# Fitting a helical minibinder to fluorescence recovery protein

The surface this binder covers is a patch of helices edged by loops, where hydrophobic and aromatic side chains sit among charged ones. It belongs to the fluorescence recovery protein from Betaproteobacteria, possibly represented here by a single domain. All structures and binding changes below come from a computational model that scores predicted interfaces, and none is measured.

Target sequence: MQTNELTRNLNWSSAEKKIARAAFDAALERERAAARREVERILLSSPDSAEIWHVRDYLNEKAREIDTKYDYRYSVLIDVFALLVAQGWLTLDELMGLHSEKLGLIQAASAYWGKRDA

Starting binder, 92 residues: SEEEEEESESESEESLSRAEALKVYLKAQLKEWKKELKSVKDPKERKKAVKEIKKEMKAIIRFFKRQTGGEFDEVLKELEKAFKDIIKKALQ

Modelled complex:
Amino acid sequence: MQTNELTRNLNWSSAEKKIARAAFDAALERERAAARREVERILLSSPDSAEIWHVRDYLNEKAREIDTKYDYRYSVLIDVFALLVAQGWLTLDELMGLHSEKLGLIQAASAYWGKRDA
Amino acid sequence: SEEEEEESESESEESLSRAEALKVYLKAQLKEWKKELKSVKDPKERKKAVKEIKKEMKAIIRFFKRQTGGEFDEVLKELEKAFKDIIKKALQ
Repeated sequence: MQTNELTRNLNWSSAEKKIARAAFDAALERERAAARREVERILLSSPDSAEIWHVRDYLNEKAREIDTKYDYRYSVLIDVFALLVAQGWLTLDELMGLHSEKLGLIQAASAYWGKRDA
Repeated sequence: SEEEEEESESESEESLSRAEALKVYLKAQLKEWKKELKSVKDPKERKKAVKEIKKEMKAIIRFFKRQTGGEFDEVLKELEKAFKDIIKKALQ
């Protein structure tokens, strides 16, 4: 039986906040670095000058995704981390130190995001 | 493309599992909220906990709607209904 019923999403210890901040920042940096590499790939893989509009469209979509996904509010941080884990921007190992209830919720929500979306 | 039966089975099972995975997660979240509310004996503290949990529930729903475009709105409505029942019992 889980005995830590008072450890809800809103109640993050100081130690947990440090882990969360580091994980969040690391995932964001990885995603930005990957976006940079994708722009380089697009431009280098085709000599067509119109590919600049492909890059624009890619960056617009990536910016929208990042702005809606990276939400550093403790009320949704479990859901944010679950999505980042499912997408491969973050590992569960990087979240070790969070209370087991939070890790369990992140795992459960991550299973949802890991399924294909139409 | 020619071996669609094996891909079809995997994708169909994953699609049904996606909705079920969301329900599993939301049920786990409801369970944690229910346990928290049962553990708070002081009526004033219970009201404060309800207020904070309502904010969490609304934020979760908004996050999922934003990320999915409303694909699972019915499942999220079930969460909201179950939450209202939990709140009603916690405040009586």

The binder's first helix runs past target residues Y112, L105 and R8, while its second lies near target D79, V80 and W113. Every substitution is in the binder, and each design is compared with the parent, the best design so far.

## E32→I, K35→R and F63→Y

In the starting binder, E32 grazes target E101, K35 has no steady partner, and F63 rests on target D79, V80, L83 and W113. Together, these substitutions are predicted to help binding, and all are kept.

I32 packs against target L10, E101 and L105, R35 forms a salt bridge with E101, and Y63 hydrogen-bonds to the target's K69 backbone. Removing an acid beside E101 and pairing it with a base plausibly helps, though the credit cannot be divided.

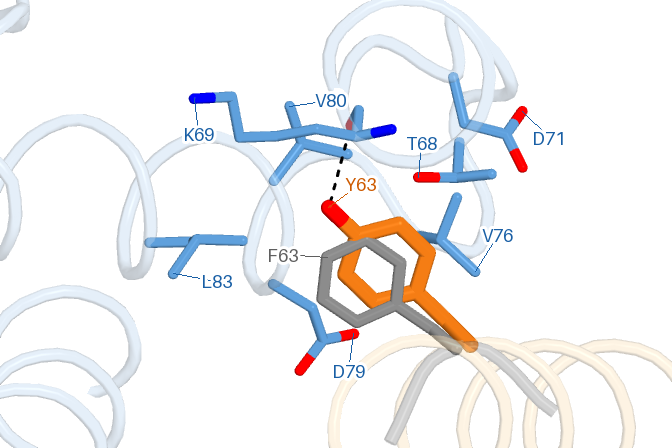
F63→Y near target K69, D71, V76, D79 and V80, with the old side chain gray, the new one orange and target residues blue. Each close-up shows one of several predicted models, with close polar atoms joined by dashes; the text goes by what most predictions agree on, which may be fewer bonds.

## R18→M, R35→K and R66→L

R18 contacts target Y112 and K115, R35 pairs with target E101, and R66 bonds to target D71 and the target's T68 backbone. With these substitutions, predicted affinity falls.

K35 keeps its salt bridge, but M18 only rests on target R116 and L66 has no steady partner. Losing the polar bonds of R18 and R66 is a likely cost.

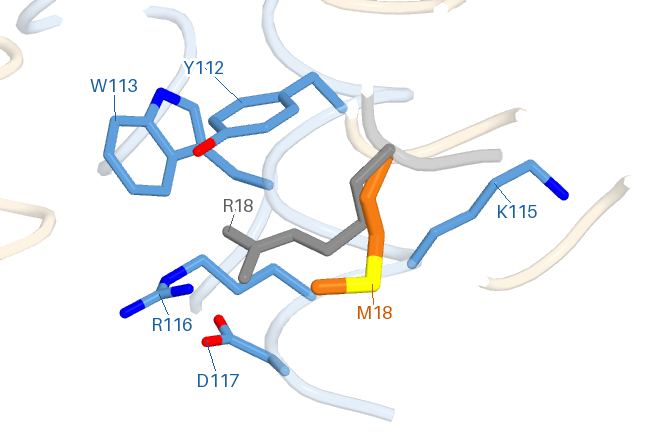
R18→M beside target Y112, K115 and R116.

## L22→Y, Y25→S and T68→M

L22 lies on target Y112, and the binder's T68 on Y112 and W113. Y25 hydrogen-bonds to target D79 and covers L105, A108 and A109. This variant is predicted to bind far less tightly than the parent.

Of those target residues, S25 retains only A109, M68 only W113, and Y22 none. Serine cannot fill a tyrosine's space, which may explain much of the drop.

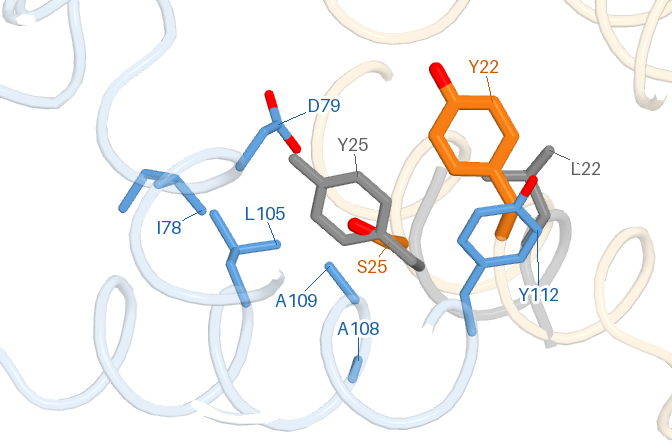
Y25→S and L22→Y near target D79, L105, A109 and Y112.

## L22→A

This design changes only the leucine against target Y112. With alanine there, the modelled binder holds the target less firmly.

A22 still touches Y112, but binder A21 loses target K115 and binder I60 loses target D79. Leucine's bulk may help seat the helices.

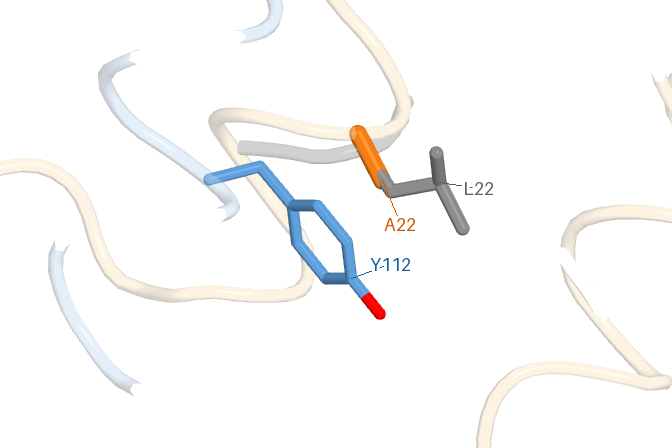
L22→A beside target Y112.

## Q29→M, V40→L and Y63→H

Q29 touches target L105, V40 sits in a loop without a steady partner, and Y63 lies over target V76, D79 and V80. With these substitutions in place, the binder is predicted to underperform the parent by a wide margin.

The model cannot place this binder with confidence, so there are no reliable contacts to explain the loss.

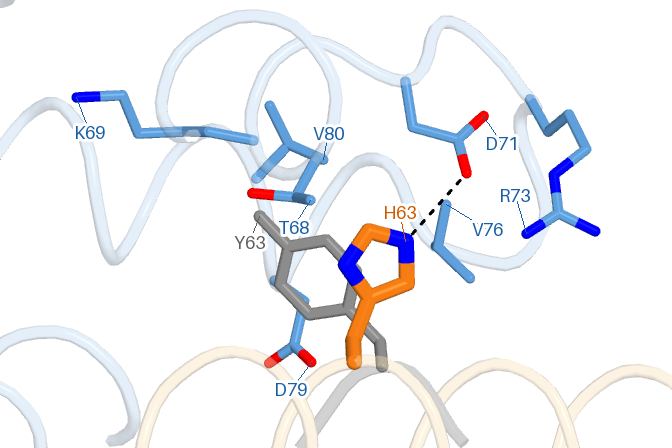
Y63→H near target K69, V76, D79 and V80.

## I61→V, R62→E and Q67→M

Neither I61 nor R62 has a steady partner, while Q67 hydrogen-bonds to the target's T68 backbone and touches L83 and W113. Predicted binding goes up, and this design becomes the parent.

E62 forms a salt bridge with target R73, despite the like charge of nearby D71. M67 packs against target T68, K69 and W113, and V61 stays out of contact. The charge reversal and the flexible, nonpolar methionine are both plausible contributors.

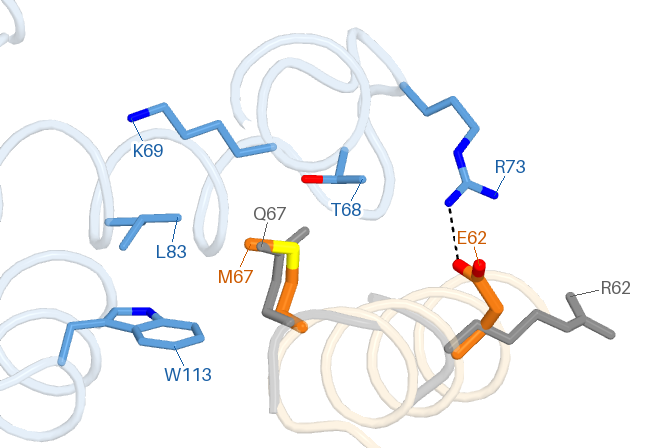
Q67→M and R62→E near target T68, K69, R73 and W113.

## E36→Q

E36 forms a salt bridge with target R8 and hydrogen-bonds to the backbone of N9 and L10. For this binder, the substitution is predicted to hinder binding.

Q36 keeps only its contact with N9. Glutamine is about the same size but neutral, so the charge probably matters to this loop.

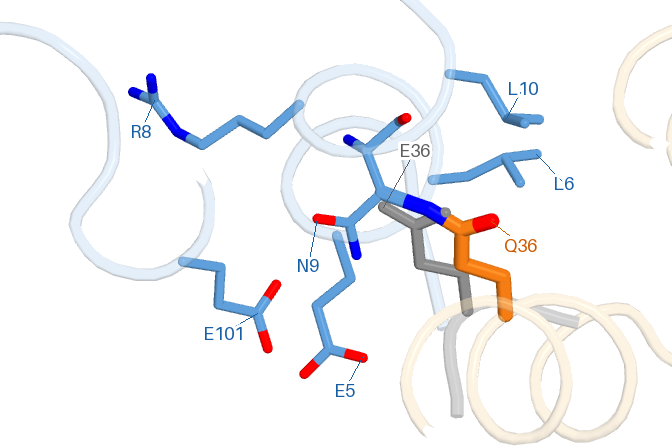
E36→Q beside target R8, N9 and L10.

## L22→Y, K48→Q and E62→D

L22 rests on target Y112, K48 has no steady partner, and E62 pairs with target R73. With these substitutions, computed affinity falls sharply.

Y22 touches Y112, but binder T68 loses that ring and binder Y25 loses target A108. Q48 makes no steady contact, and D62 gives up the salt bridge. Tyrosine may be too bulky at 22 and aspartate too short at 62, though neither is tested alone.

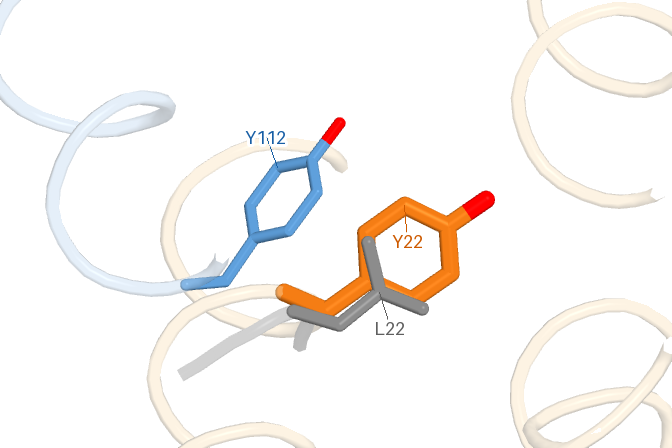
L22→Y beside target Y112.

## E36→Q, Y63→W and M67→Q

E36 grips the target's R8 loop, Y63 covers target V76, D79 and V80, and M67 lies against target T68, K69 and W113. The variant is expected to bind much less tightly than the parent.

W63 reaches as far as target L83 and W113, and Q67 regains its backbone hydrogen bond. However, Q36 hardly meets the target, and binder E56 and E62 lose their salt bridges. Since E36→Q is unfavorable alone, it probably contributes here too.

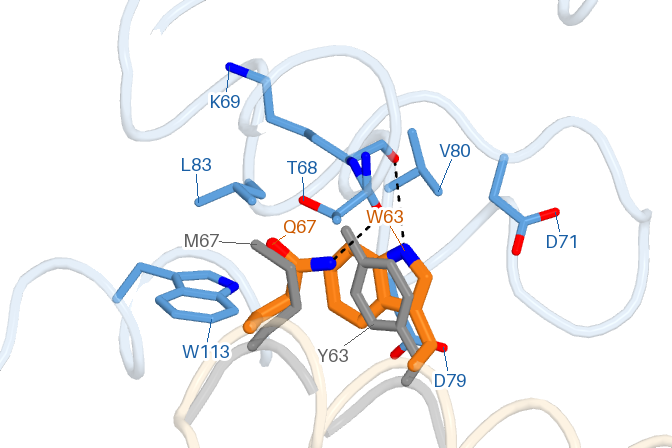
Y63→W and M67→Q near target T68, K69, V80 and W113.

## A59→D

A59, on the second helix, just brushes target R73, S75 and V76. With aspartate, the binder is predicted to hold the target more firmly, and the substitution is carried forward.

D59 forms a salt bridge with R73 and a hydrogen bond with S75. A short acid seems well matched to this polar loop, using partners that alanine's methyl group cannot bond with.

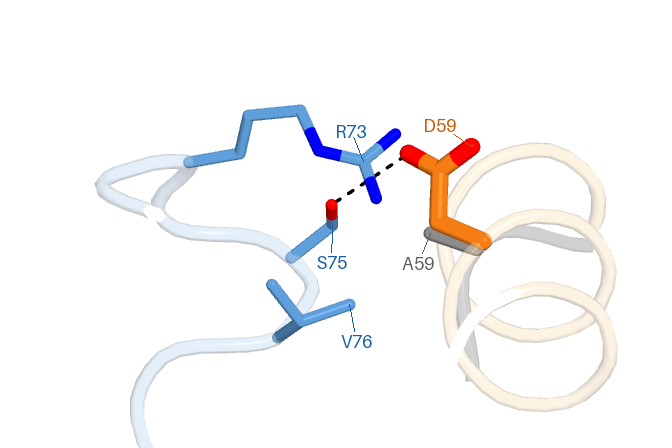
A59→D beside target R73, S75 and V76.

## Y63→W

Y63 hydrogen-bonds to the target's K69 backbone and packs on D71, V76, D79 and V80. With tryptophan in place, the binder roughly matches the parent in predicted binding, so tyrosine stays.

W63 loses the hydrogen bond but touches target K69, D71, D79 and V80. The site apparently accommodates a larger ring without rewarding it.

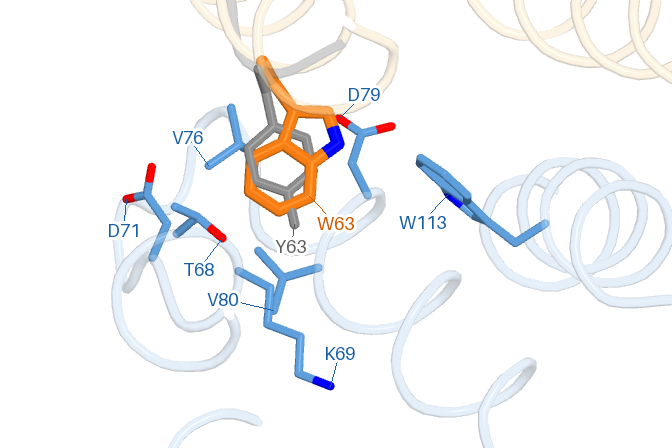
Y63→W near target K69, D71, D79 and V80.

## R18→K, A21→L and I32→L

R18 lies on target K115 and R116, A21 on target Y112 and K115, and I32 on target L10, E101 and L105. Predicted binding stays about where it was, and the parent is retained.

K18 gains a salt bridge with target D117 and L21 adds target A111. Meanwhile L32 loses L10, and binder E36 and E52 let go of target R8. Gains at one end may offset losses at the other.

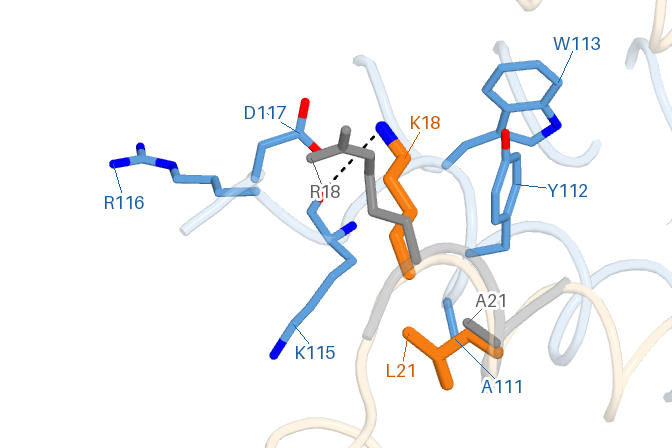
R18→K and A21→L near target A111, Y112, K115 and D117.

## Y63→F

This substitution removes the hydroxyl from Y63, which bonds to the target's K69 backbone. It is predicted to be roughly binding-neutral and is not kept.

F63 still packs on target V76, D79 and V80. The ring therefore seems to matter more than the hydrogen bond, hinting that the first design's gain came mainly from positions 32 and 35.

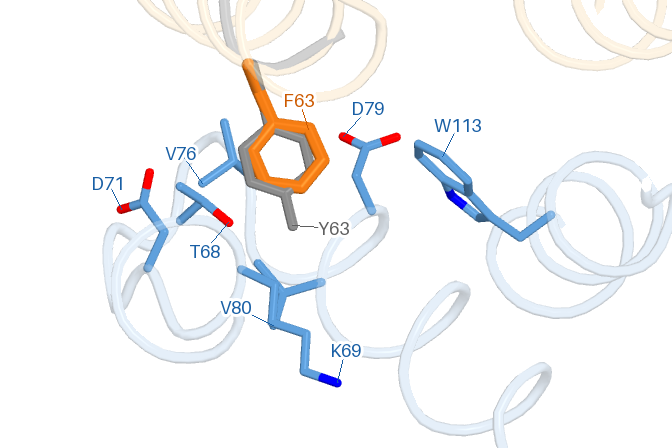
Y63→F near target K69, V76, D79 and V80.

## Q29→M

Q29, on the first helix, packs against target L105. With methionine introduced, predicted affinity drops.

M29 keeps L105 and adds target L10, while binder E36 loses its packing on L10. Methionine may crowd that neighbor, but the contacts offer no clear explanation.

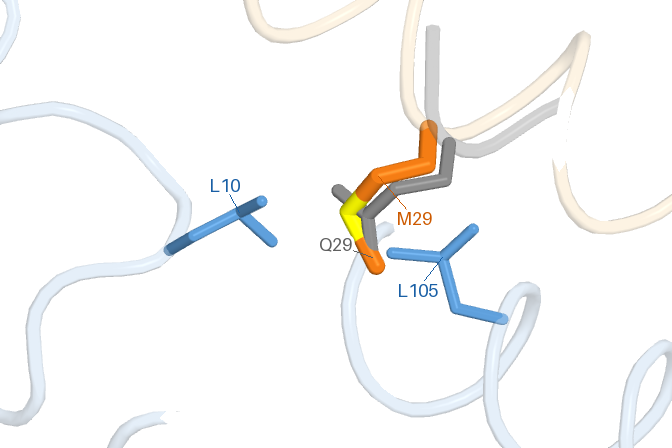
Q29→M beside target L10 and L105.

## I32→A

I32 sits among target L10, E101 and L105. The alanine variant is modelled as binding less tightly than the parent.

A32 only skims these residues, suggesting that isoleucine earns its place by filling the hydrophobic gap between the leucines.

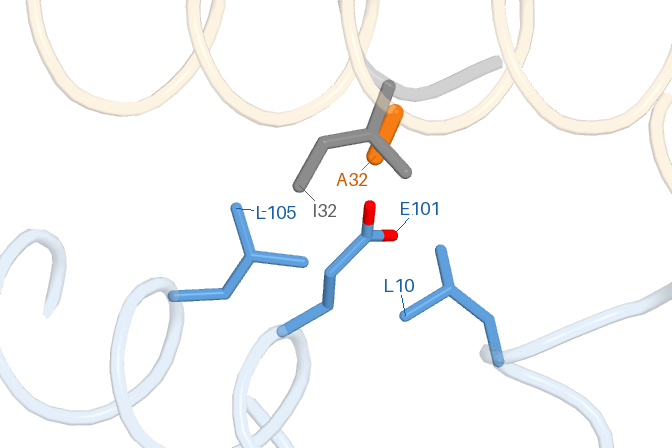
I32→A among target L10, E101 and L105.

## A28→V, E52→D and E56→L

A28 grazes target L105, while E52 and E56 both form salt bridges with target R8. With these substitutions, the binder is expected to hold the target less firmly.

V28 packs on L105 and L56 on target L10 and S75, but D52 has no steady partner. Binder E36 also loses R8, stripping the arginine of its acidic partners. The added hydrophobic contact apparently cannot compensate.

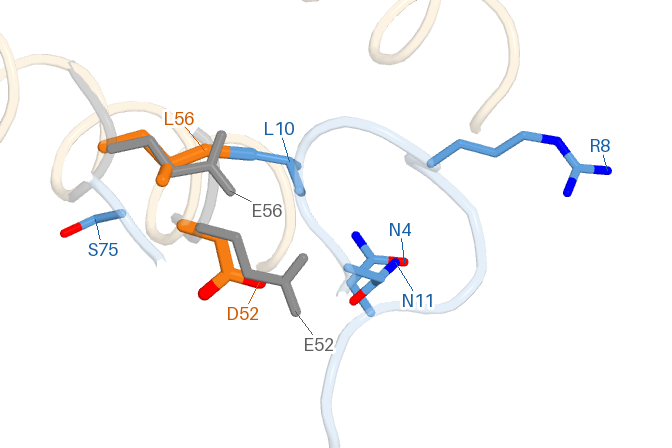
E56→L and E52→D near target R8, L10 and S75.

## I32→F

Here an aromatic ring replaces the isoleucine touching target L10, E101 and L105. The binder is predicted to underperform the parent badly.

F32 keeps E101 and L105 but loses L10. Binder E36 loses its hydrogen bond to the L10 backbone, and binder E52 its salt bridge to target R8. The ring is probably too large, disturbing the adjacent loop.

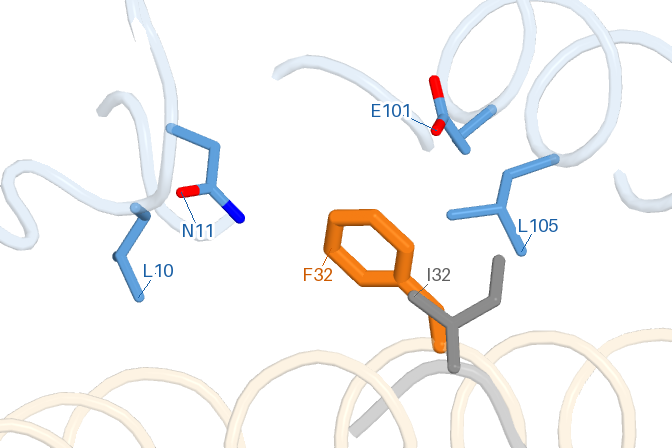
I32→F among target L10, E101 and L105.

## What this target wants from a binder

The best design overall is the parent established by A59→D, which also carries E32→I, K35→R, I61→V, R62→E, F63→Y and Q67→M. Its interface is confidently modelled, and its predicted binding is far better than the starting binder's.

Final sequence: SEEEEEESESESEESLSRAEALKVYLKAQLKIWKRELKSVKDPKERKKAVKEIKKEMKDIVEYFKRMTGGEFDEVLKELEKAFKDIIKKALQ

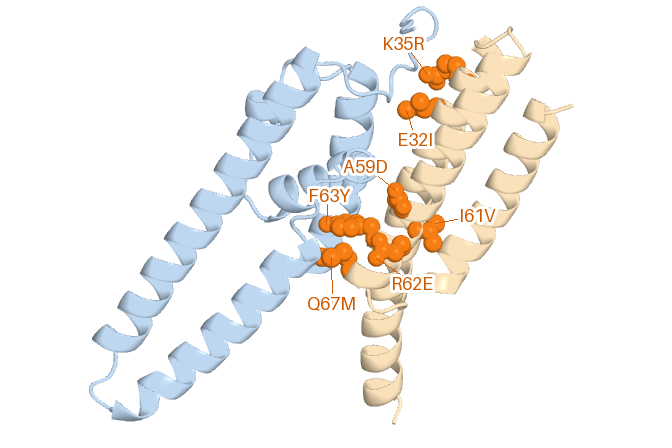
The final complex, with the target pale blue, the binder pale orange and side chains that differ from the start as orange spheres.

The predictions favor well-fitted side chains along the first helix: leucine at 22 against target Y112, isoleucine at 32 between target L10 and L105, and glutamine over methionine at 29. On the second helix, position 63 accepts phenylalanine, tyrosine or tryptophan about equally over target D79 and V80.

Around this core, they favor complementary charges, most clearly binder E36 at target R8 and binder D59 at target R73 and S75. Support for binder Y25, R35, E52, E56, E62, R66 and M67 is less direct, because each changes only alongside other residues.

The model disfavors alanine at 22 or 32, phenylalanine at 32, and designs that remove the acids around target R8. Tyrosine at 22 and histidine at 63 are also suspect, appearing only in combinations with large predicted losses.